Interviewer: What chemical problem does this site pose?

Designer: The target, a DUF1127 domain-containing protein from Roseobacteraceae, mixes oily and charged side chains on a largely helical surface. An antibody must cover the former without stranding the latter away from water. Every structure and change in binding here is a prediction, not a measurement.

Interviewer: The target sequence is: MAYVSETPRVAGGFTPAWFSAMVEAYRIVRIRREAYRRTFNELSAMNDKELADIGLSSLMVRDIARQAAAMAA

The starting antibody Fv is: VH: QVQLVQSGAEVKKPGASVKVSCKASGYTSSRSLVNWMRQAPGQGLEWMGWILVSTGVATYADKFQGRVTFTLDTSISTAYMELSRLRSDDTAVYYCARWPLSYDDKKDYWGQGTLVTVSS VL: DVVMTQSPLSLPVTLGQPASISCRSSQSLVYSEGNMSLHWYLQKPGQSPQLLIYLASNRASGVPDRFSGSGSGTDFTLKISRVEAEDVGVYYCMQSFQPTRTFGQGTKLEIK

Backbone model:
């Protein structure tokens, strides 16, 4: 992160609420991106026959991965 | 041989929720979908959605979006379907089924069905 | 969602005679060259449904060869060459072309 070197820290005090909210929002985005990547990679490693055997197709993989991201956080 | 055993029949009042379990025994693949269907008395099959066992990702039919939730407890090989804000037209037999067909098996597996009756 | 339309909805058949059930989809079910995401199920009286035909034309394990499936694009047919008493029940087509599945209305096969 380009702005990480400017992390607002309060000496001897509590973390400000706006900073905690920003960190939480960033963490949610990261969790969703990881869920997408993991699901996409798992399904993409399967060939068309393997996908068809579980009732899926290569046309579905991105949509399912997007759905996994939406459910992760 | 794979068997899917569902929880027993339930009687509910309108506005309540119901949670149906579906326990798998025998060998099953983590790369499989658990599908949920229902069948109102004298009516056809209606697909409610599926959950992918390996990831917990679920897809719901539009009709049930916002009212149904699928979950897994992989430690006991059990899938759950919870339907909330029940109405009398939710009276049906609810089925779980595992789709995939294995390379050698060429078949799916269905639970025995769970009757849910919603009456005032 | 893909709409699946079956005909007929009621099919009385004489034992030993052929039967044919039609299923039409609101859009093409071709997922790769020559392959269609359409399946046929039979629900015998008092039982859970069971898979008969997968990917339009492949018989599931244990399904007799008097059952055959055919079709292309949006029009699909299940055929029974010689109906037996054990074939009584309701037949459904189902599409898996989209992540959201849909069933046809069902065709009730009865012996006259």
């Amino acid at each position: 992160m380009a702005y990480v070197s400017e992390t607002p820290r309060v000496a001897g005090g509590f973390t400000p609420a706006w900073f905690s909210a920003m960190v939480e929002a960033y963490r949610i985005v990261r969790i969703r991106r990881e869920a997408y990547r993991r699901t996409f990679n798992e399904l993409s490693a399967m060939n068309d026959k393997e996908l068809a055997d579980i009732g899926l197709s290569s046309l579905m993989v991105r949509d399912i991965a997007r759905q996994a991201a939406a459910m992760a956080a | 041989q794979v068997q899917l055993v569902q929880s027993g029949a339930e009687v509910k009042k309108p506005g309540a929720s119901v949670k149906v379990s579906c326990k798998a025994s025998g060998y099953t693949s983590s790369r499989s979908l658990v599908n949920w269907m229902r069948q109102a008395p004298g009516q056809g099959l209606e697909w409610m959605g599926w959950i992918l066992v390996s990831t917990g990702v679920a897809t719901y039919a539009d009709k049930f979006q916002g009212r149904v939730t699928f979950t897994l407890d992989t430690s006991i090989s059990t899938a759950y379907m919870e339907l909330s804000r029940l109405r009398s037209d939710d009276t049906a037999v609810y089925y779980c089924a595992r789709w995939p067909l294995s390379y050698d098996d060429k078949k799916d597996y269905w639970g025995q069905g769970t009757l849910v009756t919603v009456s005032s | 969602d893909v709409v699946m339309t079956q005909s007929p909805l009621s099919l009385p058949v004489t034992l030993g005679q052929p039967a044919s059930i039609s299923c039409r989809s609101s859009q093409s079910l071709v997922y790769s060259e020559g392959n269609m995401s359409l399946h046929w199920y039979l629900q015998k009286p008092g039982q859970s449904p069971q898979l008969l035909i997968y990917l339009a034309s492949n018989r599931a394990s244990g399904v007799p060869d008097r059952f055959s499936g055919s079709g292309s694009g949006t029009d699909f047919t299940l055929k029974i060459s010689r109906v037996e008493a054990e074939d009584v029940g309701v037949y459904y087509c189902m599409q898996s072309f989209q992540p959201t599945r849909t069933f046809g209305q069902g065709t009730k096969l009865e012996i006259k």

Numbering runs sequentially along each chain. HC and LC mark the antibody's heavy and light chains, and each step modifies the incumbent, the best design so far. What does HC W99A do?

Designer: It is predicted to be tolerated, leaving the incumbent in place. This removes a large ring from CDR-H3, but neither version docks reliably enough to interpret.

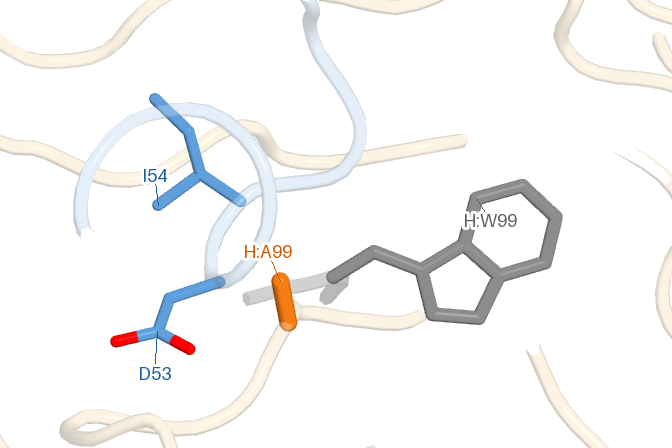
HC W99A is shown with the old side chain gray, the new one orange, and target Asp53 and Ile54 blue. Each close-up shows one of several predicted models, with close polar atoms joined by dashes; the text counts only contacts that most of the models share.

Interviewer: And LC Y31F?

Designer: It ranks about level and is not kept. CDR-L1 loses a hydroxyl, whose role is unclear because both poses are uncertain.

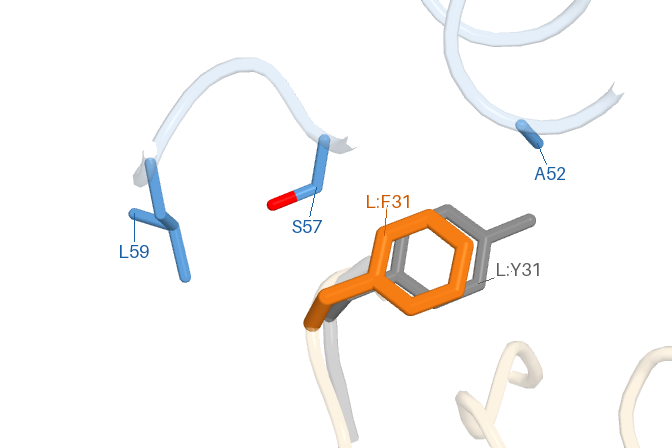
LC Y31F appears with target Ala52, Ser57 and Leu59.

Interviewer: What about HC R31E?

Designer: Computed binding goes down. Reversing this CDR-H1 charge might repel acidic target residues, though there is no dependable pose to confirm that.

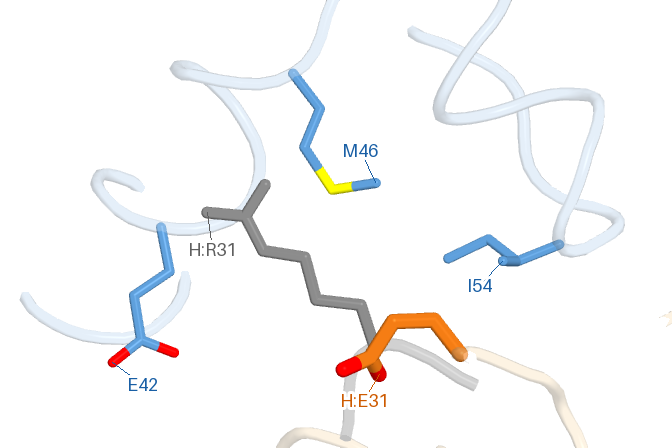
HC R31E is drawn with target Glu42, Met46 and Ile54.

Interviewer: HC G56M?

Designer: Predicted affinity hardly moves, so the starting design stays. The added CDR-H2 side chain finds no lasting partner on the target.

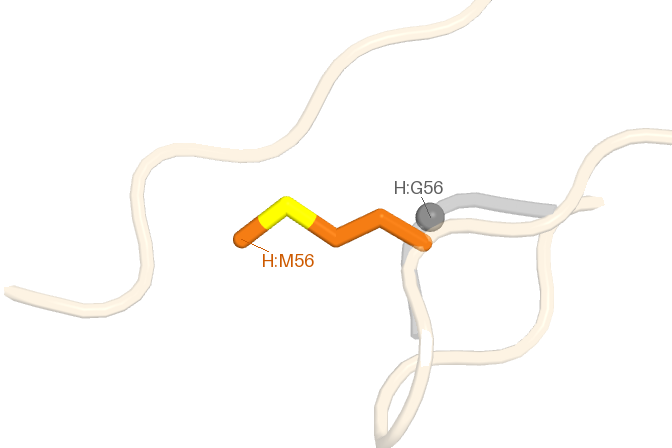
HC G56M has no target residue near enough to draw.

Interviewer: How does HC A58T + LC S96T fare?

Designer: It ranks higher and becomes the incumbent. A credible pose emerges, with HC Thr58 in CDR-H2 against target Met71 and LC Thr96 in CDR-L3 against target Gly55. Threonine's modest extra bulk may fill gaps, but neither replacement can be credited alone.

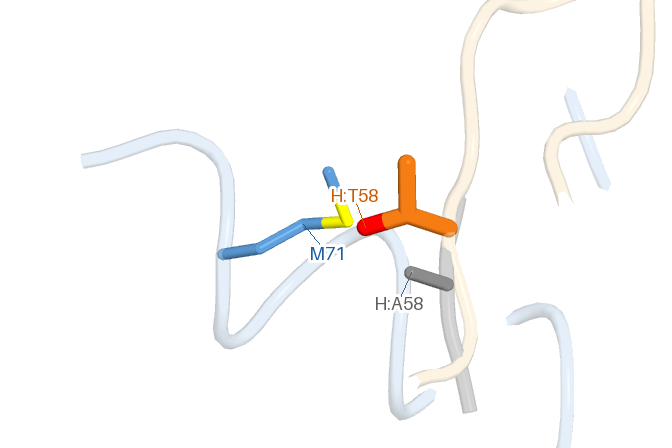
HC A58T is shown with target Met71.

Interviewer: HC R31Y + HC P100N?

Designer: The pair is predicted to be damaging. In the incumbent, HC Arg31 rests on target Met46, while HC Pro100 grazes target Asp53 and Ile54. The variant's placement is uncertain, obscuring the cause.

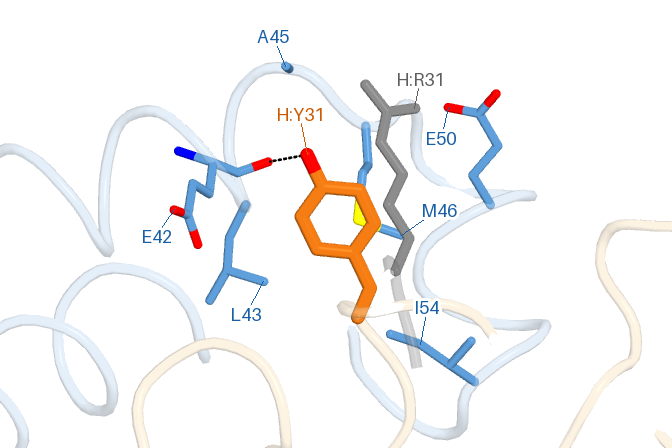
HC R31Y appears with target residues including Glu42, Met46 and Glu50.

Interviewer: And HC S54Y + HC T59N?

Designer: It ranks lower. HC Ser54 hydrogen-bonds to target Glu42 and makes a backbone hydrogen bond with target Arg38, while HC Thr59 brushes target Gln67. The variant has no clear pose; tyrosine may crowd serine's polar niche.

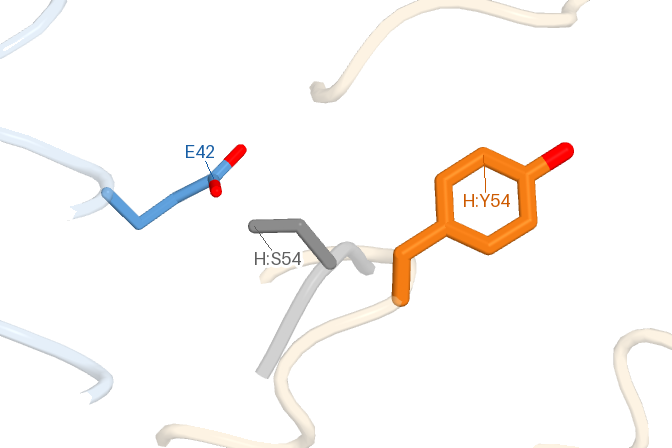
HC S54Y is laid onto the earlier design's pose beside target Glu42.

Interviewer: What about HC R31F + LC P99Q?

Designer: Computed binding is about unchanged, and neither is kept. HC Phe31 retains target Met46 and adds Glu42. In CDR-L3, LC Gln99 keeps proline's contact with target Met60 but trades Ile64 packing for a hydrogen bond to Gln67. Other contacts come and go, so gains and losses may cancel.

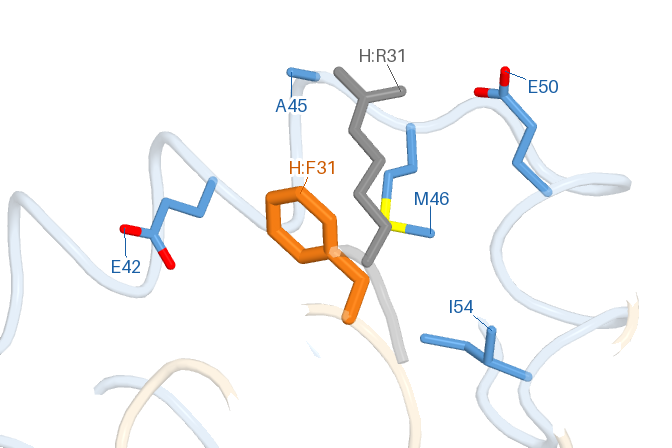
HC R31F is drawn with target residues including Glu42 and Met46.

Interviewer: HC S54H?

Designer: Predicted affinity decreases. Histidine only skims target Glu42 and Met46, giving up serine's hydrogen bonds. Together with the tyrosine variant, this suggests that a ring fits poorly where a small hydroxyl reaches the carboxylate.

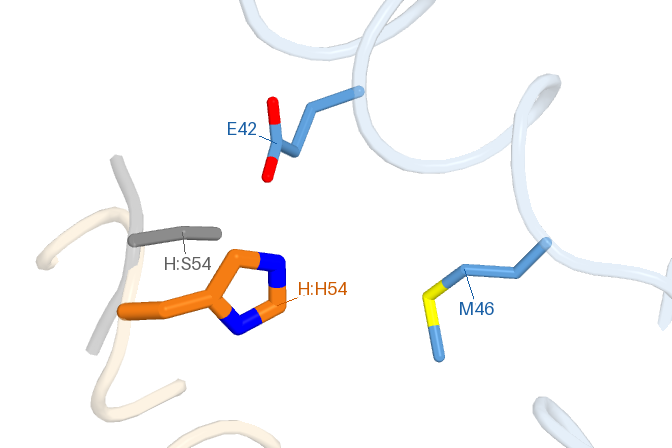
HC S54H appears with target Glu42 and Met46.

Interviewer: And HC R31Y alone?

Designer: It is inferior by the score. Arginine's contact with target Met46 gives way to an unresolved pose. Phenylalanine is tolerated here in a paired step, so I cannot simply blame the ring or the lost charge.

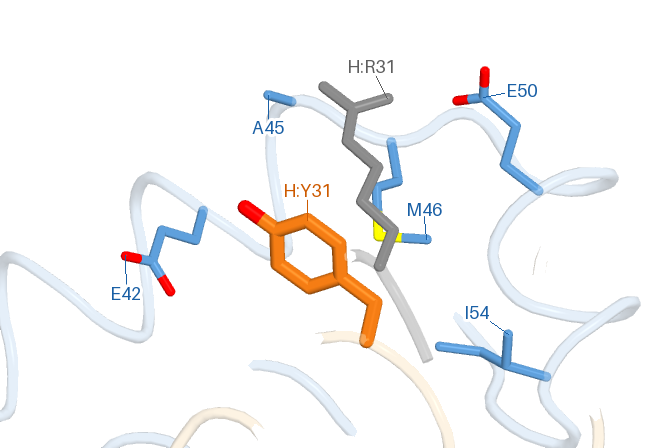
HC R31Y is shown with target residues including Glu42, Ala45 and Met46.

Interviewer: HC S32L + HC P100K?

Designer: The pair is predicted to be tolerated, without displacing the incumbent. HC Leu32 grazes target Ile54 just as serine does, HC Lys100 finds no stable partner, and HC Leu33 loses its Ile54 contact. The replaced positions seem peripheral.

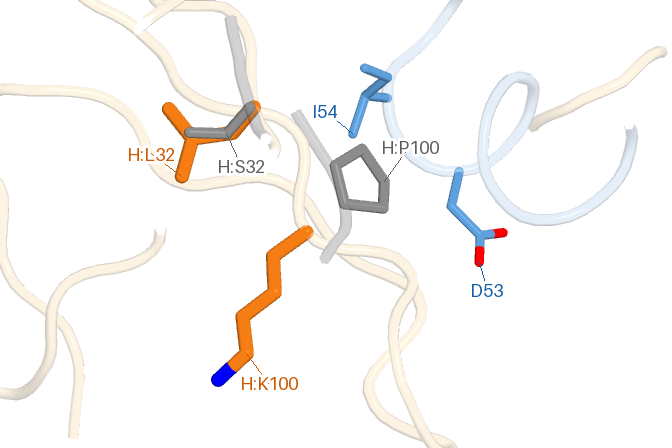
HC S32L + HC P100K appears with target Asp53 and Ile54.

Interviewer: What does HC T58A + LC T96D do?

Designer: Computed binding goes down sharply. The threonines touching target Met71 and Gly55 are gone, and the pose becomes doubtful. Burying aspartate against the target's loop could be costly, but the alanine may contribute too.

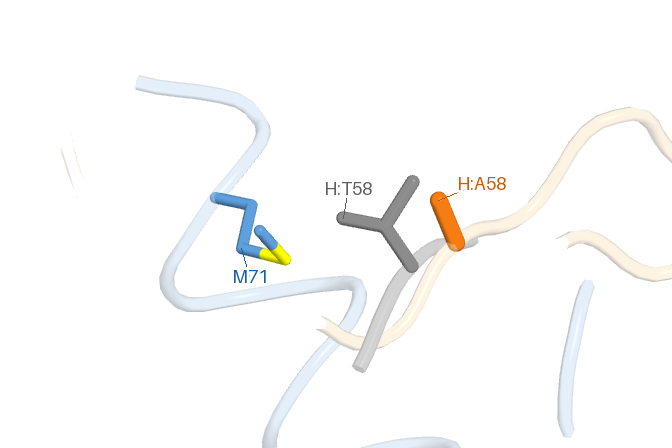
HC T58A is drawn with target Met71.

Interviewer: LC P99L?

Designer: This is predicted to be advantageous and is carried forward. Like proline, leucine lies against target Met60 and Ile64. Its longer nonpolar side chain may fit that oily helical patch better, even though some HC packing is lost.

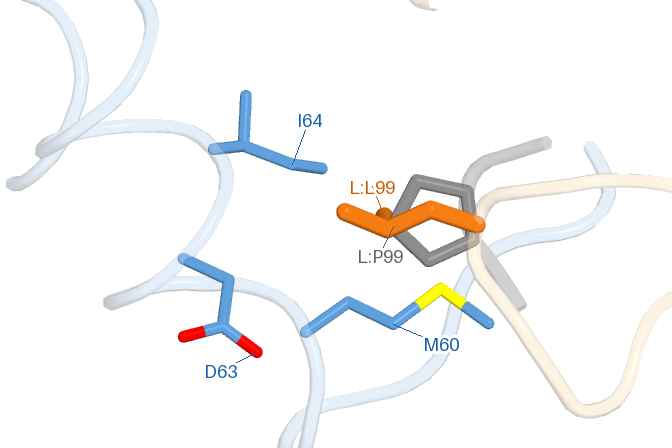
LC P99L is shown with target Met60, Asp63 and Ile64.

Interviewer: And HC S32N + LC R101S?

Designer: It ranks far lower. HC Asn32 still just brushes target Ile54, but LC Ser101 loses arginine's hydrogen bond to the backbone of target Gly55. Serine's short reach is the likelier cause, though the pair does not isolate it.

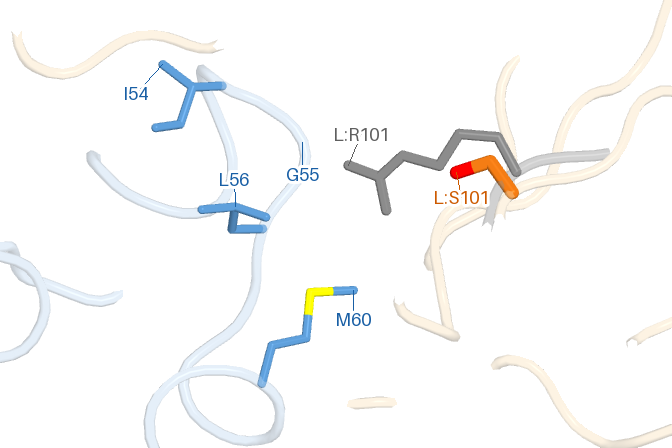
LC R101S appears with target Ile54, Gly55, Leu56 and Met60.

Interviewer: LC T96Q?

Designer: Predicted affinity decreases greatly. In this incumbent, threonine lightly touches target Gly55 and Met60. Glutamine sits against Gly55, and LC Tyr31 gains contact with target Ala52. Those contacts do not explain the drop; perhaps a long polar side chain is awkward here.

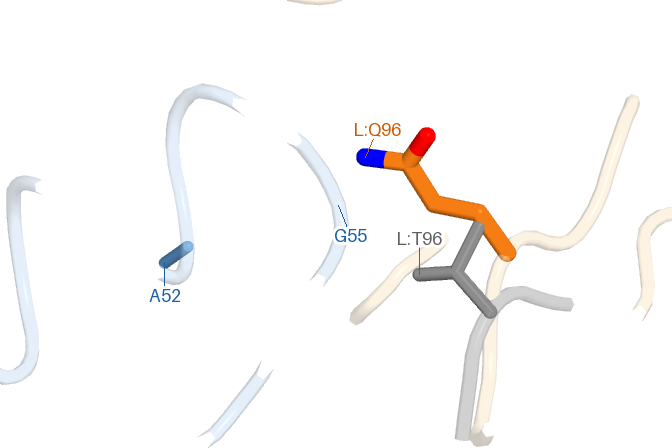
LC T96Q is drawn with target Ala52 and Gly55.

Interviewer: What about HC L52F?

Designer: Computed binding goes up substantially, making this the incumbent. Leucine scarcely reaches target Leu43, whereas phenylalanine lies against both Glu42 and Leu43. HC Arg31 also gains a salt bridge to target Glu42, HC Ser54 regains packing there, and HC Thr55 hydrogen-bonds to target Thr39. The ring plausibly seats CDR-H2 on the helix, aligning these polar partners.

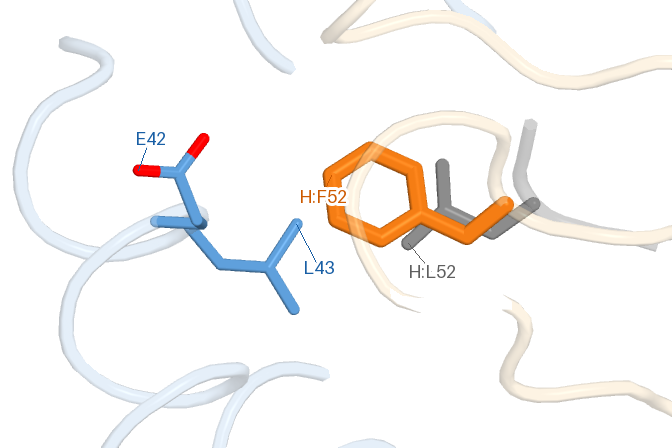
HC L52F is shown with target Glu42 and Leu43.

Interviewer: HC T55Y + LC T96R?

Designer: It is far inferior by the score. HC Tyr55 reaches target Leu43 and swaps threonine's hydrogen bond to Thr39 for one to Glu42. Meanwhile, target Glu42 loses its salt bridge with HC Arg31, hydrogen bond with HC Ser54 and packing with HC Phe52. LC Arg96 still contacts target Gly55. Either enlarged residue could disturb the fit.

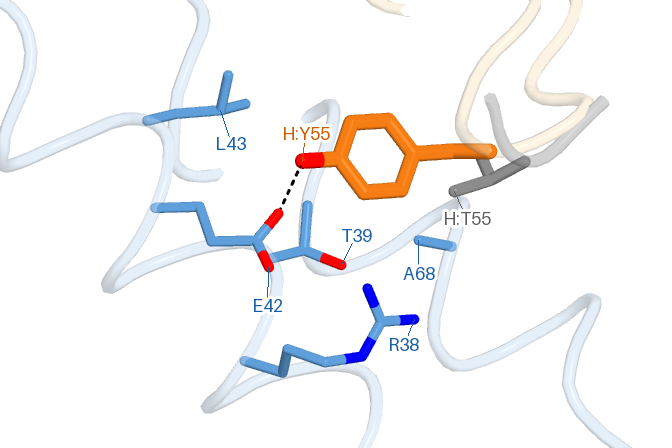
HC T55Y appears with target residues including Thr39, Glu42 and Leu43, with the old binder laid onto the new pose.

Interviewer: And HC T55S + LC M36T?

Designer: The pair ranks lower. HC Ser55 merely grazes target Thr39, losing the hydrogen bond and the Glu42 packing. LC position 36 has no persistent target contact either way, which suggests that HC Thr55's methyl helps position its hydroxyl.

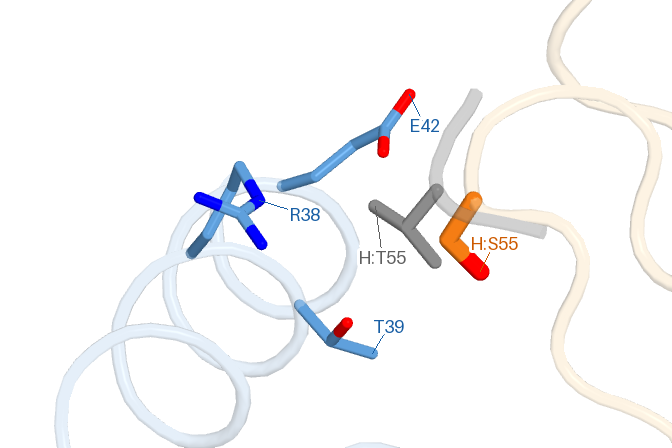
HC T55S is drawn with target Arg38, Thr39 and Glu42.

Interviewer: Which design is best overall?

Designer: HC L52F + HC A58T + LC S96T + LC P99L, which ranks far higher than the start and has a confidently predicted interface. Its sequence is: VH: QVQLVQSGAEVKKPGASVKVSCKASGYTSSRSLVNWMRQAPGQGLEWMGWIFVSTGVTTYADKFQGRVTFTLDTSISTAYMELSRLRSDDTAVYYCARWPLSYDDKKDYWGQGTLVTVSS VL: DVVMTQSPLSLPVTLGQPASISCRSSQSLVYSEGNMSLHWYLQKPGQSPQLLIYLASNRASGVPDRFSGSGSGTDFTLKISRVEAEDVGVYYCMQTFQLTRTFGQGTKLEIK

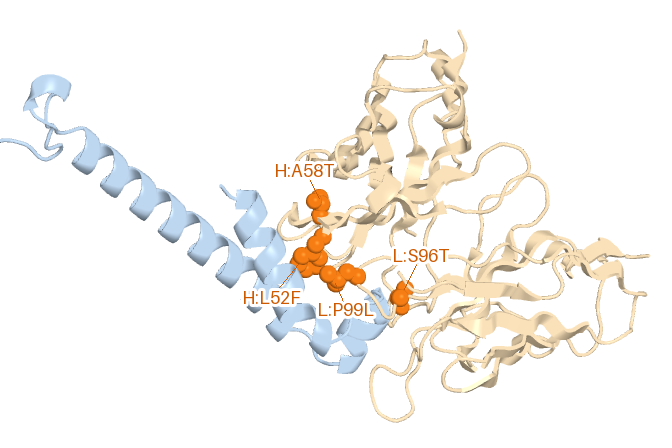
The final complex shows the target in pale blue, the binder in pale orange, and side chains differing from the start as orange spheres.

Interviewer: So what does this target want from a binder?

Designer: The predictions favor nonpolar cover for its helices: aromatic HC Phe52 on target Leu43, aliphatic LC Leu99 on target Met60 and Ile64, and HC Trp50, Val57 and Thr58 along the target face from Ile64 to Met71.

They also favor closely fitted polar partners. Target Glu42 takes a salt bridge from HC Arg31 and a hydrogen bond from small HC Ser54, while target Thr39 pairs with HC Thr55. At target Gly55, compact LC Thr96 supplies packing and long LC Arg101 reaches the backbone.

They argue against rings at HC 54, glutamate or tyrosine at HC 31, and glutamine at LC 96. Paired steps also caution against charge at LC 96, resizing HC Thr55 and shortening LC Arg101. Added bulk appears most useful where it meets nonpolar surface and leaves the neighbouring hydrogen bonds to target Glu42 intact.